# Mutating a nanobody against a Kitasatospora recombinase family protein

The target is a recombinase family protein from Kitasatospora, possibly a single domain of it.

Target sequence: MTLSPARARAAIYLRCYPYDRWEMLSQLHALQDHAAALGLACPRVLIDSVGSSCLERAGLRSLLAMAAAGDVDTVLVPGPWAFSLDEPTARSVAGFLHSTGAQVVELPRGLCAA

Starting nanobody, numbered sequentially rather than by an antibody scheme: QVQLQESGGGLVQPGGSLRLSCAASGRIPSRYDTSWFRQAPGKEREFVAVAAWRGGLTFYADSVQGRFTVSRDDAKNTVYLQMNSLKPEDTAVYYCAIHYIDSSGRPYNYWGQGTQVTVSA

Computed backbone of the complex, before any changes:
Amino acid sequence: MTLSPARARAAIYLRCYPYDRWEMLSQLHALQDHAAALGLACPRVLIDSVGSSCLERAGLRSLLAMAAAGDVDTVLVPGPWAFSLDEPTARSVAGFLHSTGAQVVELPRGLCAA
Amino acid sequence: QVQLQESGGGLVQPGGSLRLSCAASGRIPSRYDTSWFRQAPGKEREFVAVAAWRGGLTFYADSVQGRFTVSRDDAKNTVYLQMNSLKPEDTAVYYCAIHYIDSSGRPYNYWGQGTQVTVSA
């Protein structure tokens, strides 16, 4: 009751290659652990696979829609490249999230990226 | 205080086009992001489009990709949604929103009152 969904309104966003299931699970677990350390219970997990189909954008579109609607206030990612390998595009996505009031939290460098 | 007013809705036949406008009154910074949502009777509000100020980046719902286009006129503080090849399932009240951060880092999210779009034979 006192811990409303508004306080637990976190999302994890991952973008991963289909053949790197181990790396994807490792990043997901690290992000879930990091969310827990920050007191963010039950983040919504959104995953896009790198590929040639529009399915690889469904998670990102859901994330942006949630942010625009005010339904998420913290977005956890392994790094900015999760949004796009094109740096201007990645900055635009992060900027949009920020403009809606969501903050982007990246994994600390020593937890998962090494 | 910012107020948003959508306009340009109406009744149109399938295959037709409409251009929605979302005009902001009041002081708005030049760097703002926009989004469009729609809500049909008895359904949840549905994402339509997002447009970021930097780089002209846009994202669209799968159901409207290739048919709808977001644009803006910074001189008029107005955002547009061009809707082409309209289908009956596009019938909804369309809402625009703008999002920005002020000089102190505080986020602002403003929503319009909505404009009705009806697509029927």

Every structure and outcome here is a computed prediction, and none comes from a binding measurement.

## Round 1: L57S

Could L57S weaken the interaction with the target? Yes, it is predicted to weaken it greatly. In the binder's CDR2 loop, Leu57 rests against the target's Ser92. With serine there, the nanobody has no reliable placement on the target. Serine is short and polar, so it probably cannot cover the surface that leucine does. The starting design stays.

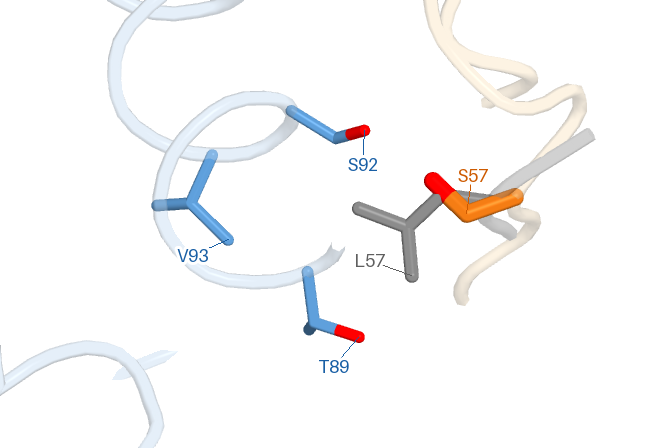
L57S laid onto the earlier pose, with the old side chain in gray, the new one in orange and target residues Thr89, Ser92 and Val93 in blue. These views use one predicted model apiece and draw its polar contacts as dashes; only those that persist from model to model count as bonds in the text.

## Round 2: P107N

With P107N, is binding tightened or loosened? Tightened, according to the prediction. The binder's Pro107, in CDR3, lies against Gly101 in a target loop, and asparagine keeps that contact. The contacts alone don't explain the gain, though a more flexible, polar residue may suit the backbone around a glycine. This becomes the best design so far.

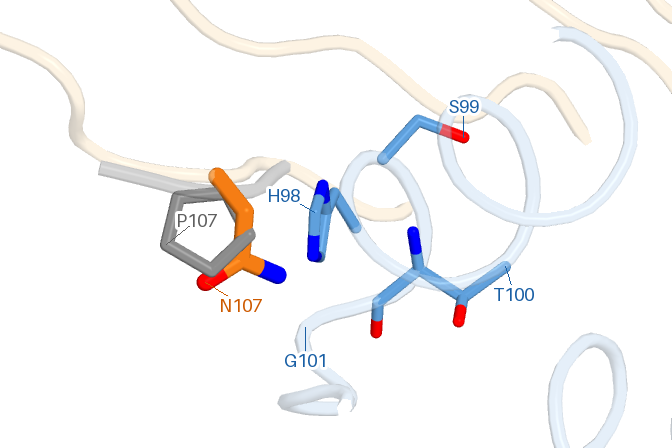
P107N beside target residues Ser99, Thr100 and Gly101.

## Round 3: L57I/N107Y

Should we worry that L57I/N107Y might wreck binding? Yes, binding is predicted to worsen sharply. In the best design so far, the binder's Leu57 touches target Ser92 and Val93, while its Asn107 touches target Gly101. The variant has no trustworthy pose. Isoleucine branches closer to the backbone and tyrosine adds a bulky ring, so either could spoil the fit. Neither is kept.

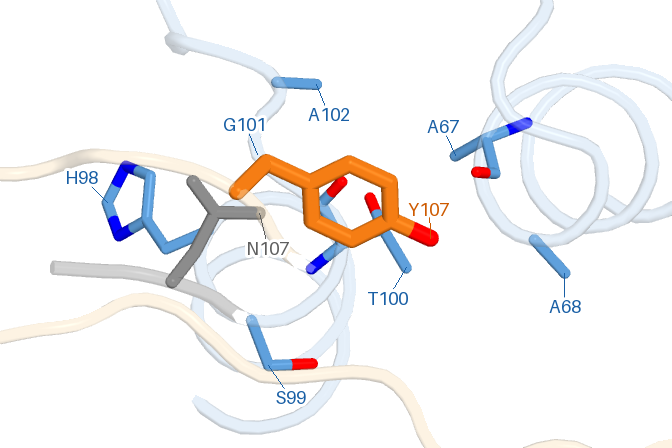
N107Y laid onto the earlier pose, near target Ala68, Thr100 and Gly101.

## Round 4: I101K/N107P

Could I101K/N107P weaken the interaction? Yes, and the expected loss is large. The binder's Ile101, in CDR3, lies against target His98 and Ser99, whereas lysine keeps only His98. Pro107 still meets target Gly101, but it undoes the helpful mutation from round 2. That reversal and the lost Ser99 contact may both contribute, and the pair is dropped.

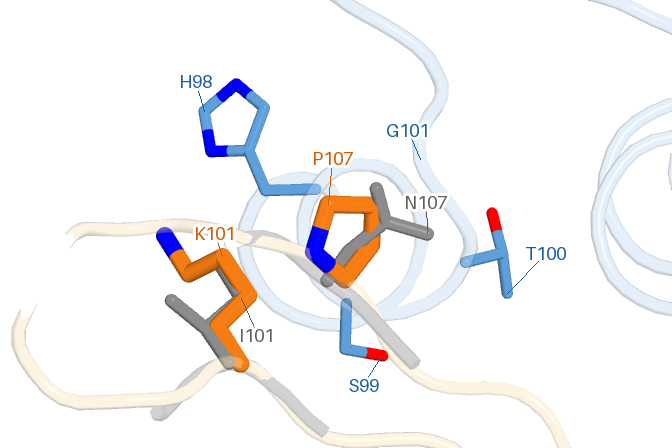
I101K and N107P alongside target His98, Ser99 and Gly101.

## Round 5: V50Y/N107H

Does V50Y/N107H tighten binding or loosen it? It loosens it severely, as modelled. The binder's Val50, in CDR2, sits against the hydrophobic Leu64 and Phe96 of the target, and its Asn107 meets target Gly101. No convincing complex emerges after the change. Tyrosine may be too large for valine's space, but its effect can't be separated from the histidine's. Val50 and Asn107 stay.

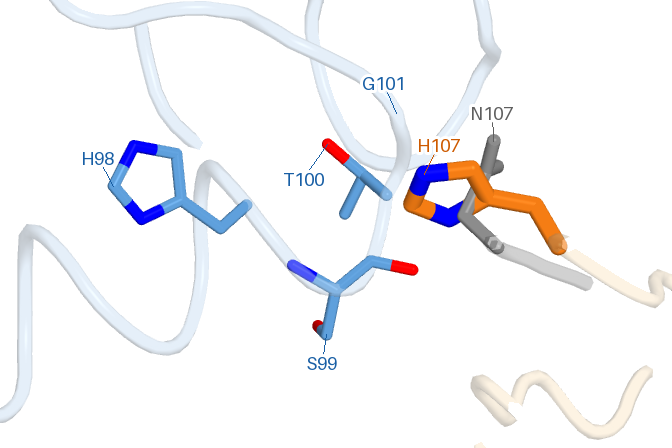
N107H near target Ser99, Thr100 and Gly101.

## Round 6: A52V/L57I

Is there reason to fear that A52V/L57I hurts binding? Yes, binding is predicted to worsen. The binder's Ala52, in CDR2, only grazes target Ser92 and Phe96, and valine makes fuller contact with both. Ile57 keeps target Ser92 but trades Val93 for Thr89, while the binder's Val50 loses target Leu64. Extra bulk in one spot may come at the cost of hydrophobic contacts nearby. Both mutations are discarded.

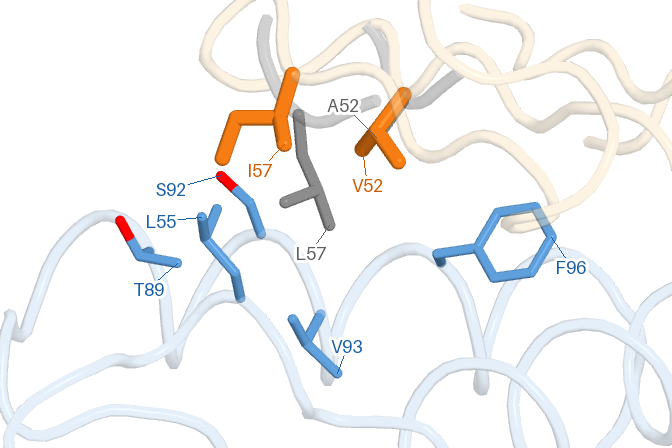
A52V and L57I facing target Thr89, Ser92, Val93 and Phe96.

## Round 7: D33T/F59Y

Might D33T/F59Y weaken the interaction? Yes, the prediction is much weaker binding. The binder's Asp33, in CDR1, touches target Phe96 and hydrogen-bonds to Ser99. Its Phe59, in CDR2, nestles against target Leu60, Arg61 and Leu64. The variant cannot be placed with confidence. Threonine might miss the hydrogen bond, or tyrosine's hydroxyl might sit poorly among leucines. Neither goes forward.

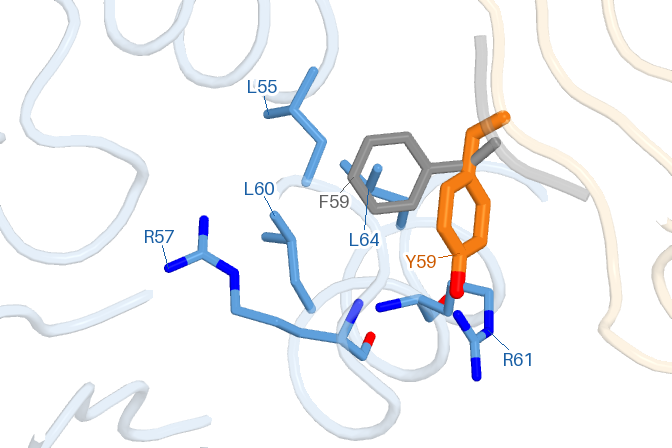
F59Y laid onto the earlier pose, near target Leu60, Arg61 and Leu64.

## Round 8: T34W

With T34W, is the grip tighter or looser? Far looser, by the look of the model. The binder's Thr34, in CDR1, just brushes target Phe96, and tryptophan makes no lasting contact with the target.

Instead, the pose shifts. Target Phe96 loses the binder's Asp33 and meets its Ser35. In the binder's framework, Phe37 swaps target Ala69 for Ala65, and Phe47 swaps target Ala65 for Leu64. The large ring seems to disturb the interface indirectly, and Thr34 stays.

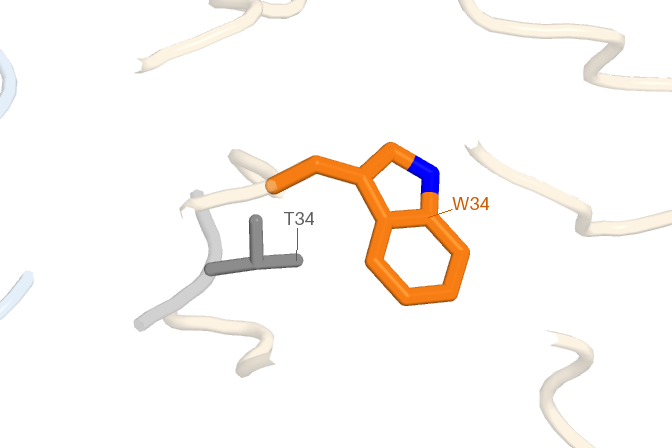
T34W, with no target residue close enough to be drawn.

## Round 9: L57Q

Should we be concerned about L57Q? Yes, predicted binding falls steeply. The binder's Leu57 lies against target Ser92 and Val93, and glutamine leaves the complex without a dependable pose. Glutamine has the reach that serine lacks, which suggests that leucine's nonpolar character and shape matter beyond its length. Leu57 is retained.

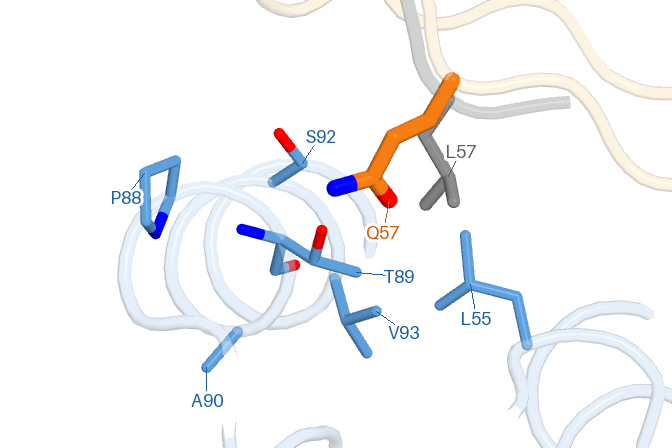
L57Q laid onto the earlier pose, near target Thr89, Ser92 and Val93.

## Round 10: Y100R/N109L

Could Y100R/N109L weaken the interaction? Yes, it is expected to weaken it a great deal. In the binder's CDR3, Tyr100 hardly reaches target Ser99, but Asn109 rests on target Thr100 and hydrogen-bonds to its backbone. The variant yields no reliable arrangement. Leucine's side chain cannot form such a bond, which is one plausible cause, and arginine's added charge is another. Both are dropped.

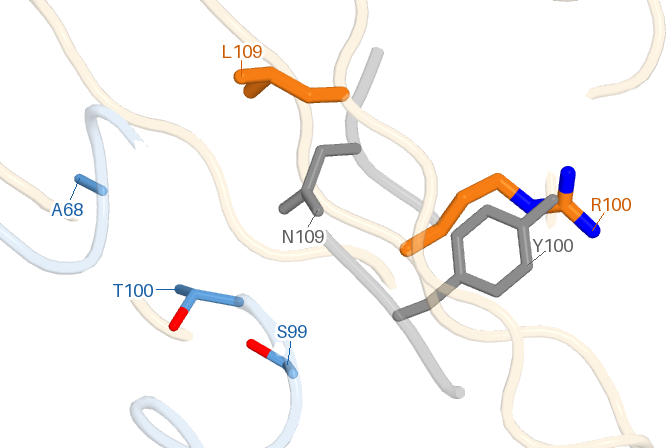
Y100R and N109L near target Ala68, Ser99 and Thr100.

## Round 11: F59W/I101L

With F59W/I101L, is binding tightened or loosened? Tightened, the calculation suggests. Like the phenylalanine before it, the binder's Trp59 touches target Arg61 and Leu64, but it exchanges Leu60 for Val93. Leu101 keeps isoleucine's contacts with target His98 and Ser99. Elsewhere, the binder's Leu57 trades target Val93 for Thr89, and its Asn107 gains target Thr100.

The larger ring may bridge the target's helices better, although neither mutation is tested alone. Both join Asn107 in the best design so far.

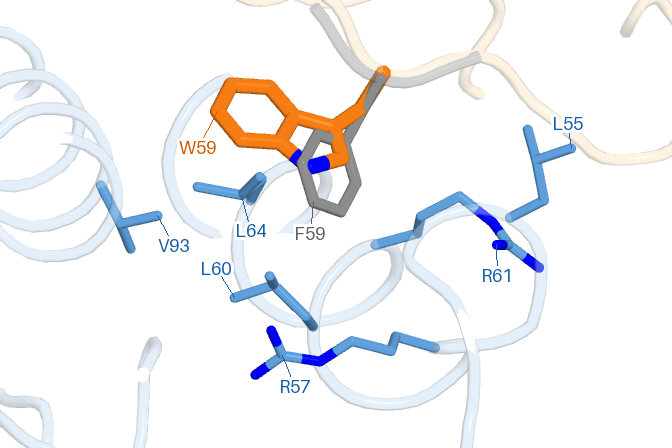
F59W among target Leu60, Arg61, Leu64 and Val93.

## Round 12: A52P/R54M

Should we worry that A52P/R54M might wreck binding? Yes, a large loss is predicted. The binder's Ala52 skims target Ser92 and Phe96. Its Arg54, also in CDR2, sits close to the like-charged target Arg91, yet presses against Arg91 and Ser92 and makes a backbone hydrogen bond with Ser92. Methionine would remove any repulsion, but the variant finds no credible pose. Proline may distort the loop, or arginine may be worth its charge. Neither mutation is kept.

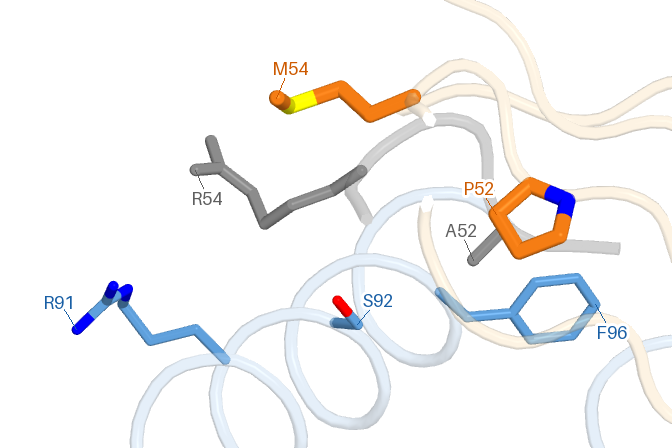
A52P and R54M laid onto the earlier pose, near target Arg91, Ser92 and Phe96.

## Round 13: R54W/H99N

Could R54W/H99N weaken the interaction? Yes, computed binding is far weaker. Besides replacing Arg54 next to target Arg91 and Ser92, this removes the binder's His99, a CDR3 residue touching target Ala68, Phe96, Ser99 and Thr100. The resulting pose is too uncertain to interpret. Asparagine may underfill that central spot, though tryptophan could also be responsible. Arg54 and His99 remain.

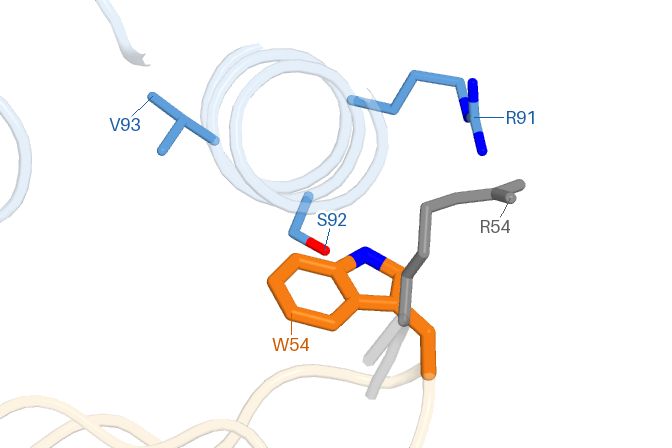
R54W laid onto the earlier pose, beside target Arg91, Ser92 and Val93.

## Round 14: Y100H

Does Y100H tighten binding or loosen it? It loosens it, going by the prediction. Tyrosine and histidine at this binder position both make only glancing contact with target Ser99, so the contacts don't explain the loss. Tyrosine may help support the shape of CDR3, and it stays.

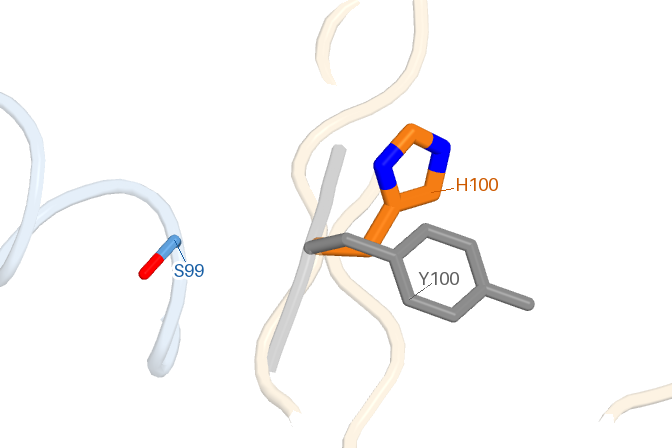
Y100H near target Ser99.

## Round 15: D33N/L101N

Is D33N/L101N a threat to binding? No, it is predicted to enhance it. The binder's Asn33 sheds aspartate's charge while keeping the contact with target Phe96 and the hydrogen bond to Ser99. Its Asn101 replaces leucine's packing against target His98 and Ser99 with a hydrogen bond to the Ser99 backbone. Meanwhile, the binder's Asn107 loses target Thr100.

An amide may suit the end of a target helix, where backbone groups often lack partners, but either mutation could account for the gain. Both enter the best design so far.

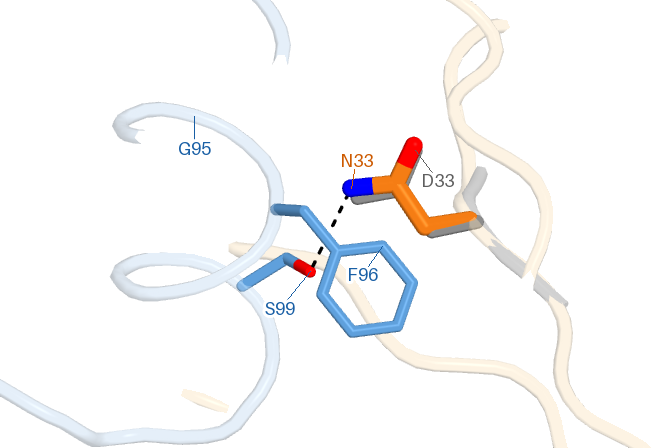
D33N beside target Gly95, Phe96 and Ser99.

## Round 16: G55Y/N101L

Might G55Y/N101L weaken the interaction? Yes, the modelled loss is large. The binder's Gly55, in CDR2, scarcely meets target Ser92, while tyrosine touches target Pro88 and Arg91 and hydrogen-bonds to Arg91. However, the binder's Arg54 loses its packing against Arg91 and Ser92, along with its backbone hydrogen bond. Leu101 regains packing against target His98 and Ser99 but gives up the bond to the Ser99 backbone. The new contacts apparently don't repay the lost ones, and the pair is dropped.

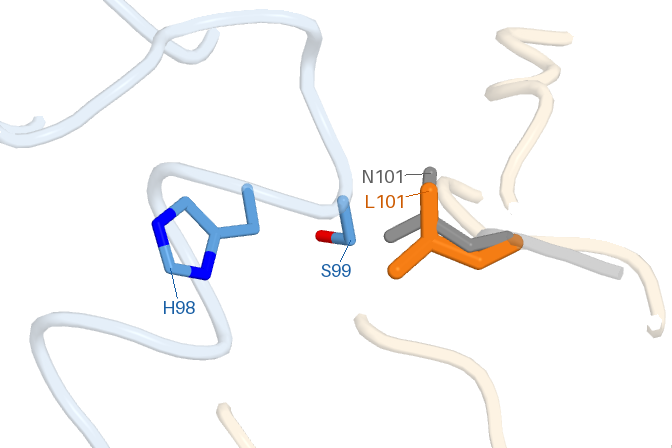
N101L next to target His98 and Ser99.

## The final design: D33N/F59W/I101N/P107N

The best design overall comes from round 15 and is predicted to bind far better than the start, with a confidently modelled interface.

Final sequence: QVQLQESGGGLVQPGGSLRLSCAASGRIPSRYNTSWFRQAPGKEREFVAVAAWRGGLTWYADSVQGRFTVSRDDAKNTVYLQMNSLKPEDTAVYYCAIHYNDSSGRNYNYWGQGTQVTVSA

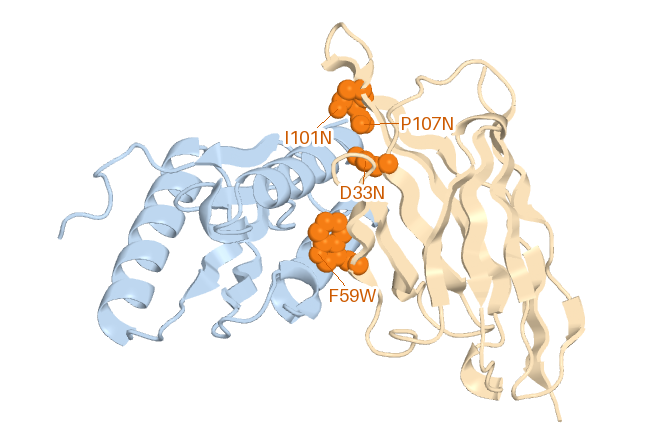
The whole final complex, with the target in pale blue, the binder in pale orange and the side chains that differ from the start as orange spheres.

## What this target wants from a binder

The predictions favor nonpolar side chains across the target's helices. The binder's Phe37 and Phe47 cover target Ala65, Ala68 and Ala69, its Val50 meets target Leu64 and Phe96, and its Trp59 spans target Arg61, Leu64 and Val93. Leucine is preferred at binder position 57, where both polar replacements fare much worse on their own.

Around target Ser99 and Thr100, they favor neutral polar groups. The binder's His99 sits centrally, Asn33 hydrogen-bonds to target Ser99, and asparagines at binder positions 101, 107 and 109 bond to the target's backbone in the final complex. Of the mutations kept, only P107N shows its benefit in isolation. Elsewhere, the binder's Asp62 forms a salt bridge with target Arg61, its Tyr60 makes a backbone hydrogen bond with that same arginine, and its Arg54 holds on to target Arg91 and Ser92.

The predictions disfavor treating lightly contacting positions as free space, since T34W and Y100H each cost predicted binding alone. Added bulk at binder positions 50, 52 and 55, aromatic rings at 107, and replacements of Arg54, His99 or Asn109 also look risky, though that evidence comes only from paired mutations.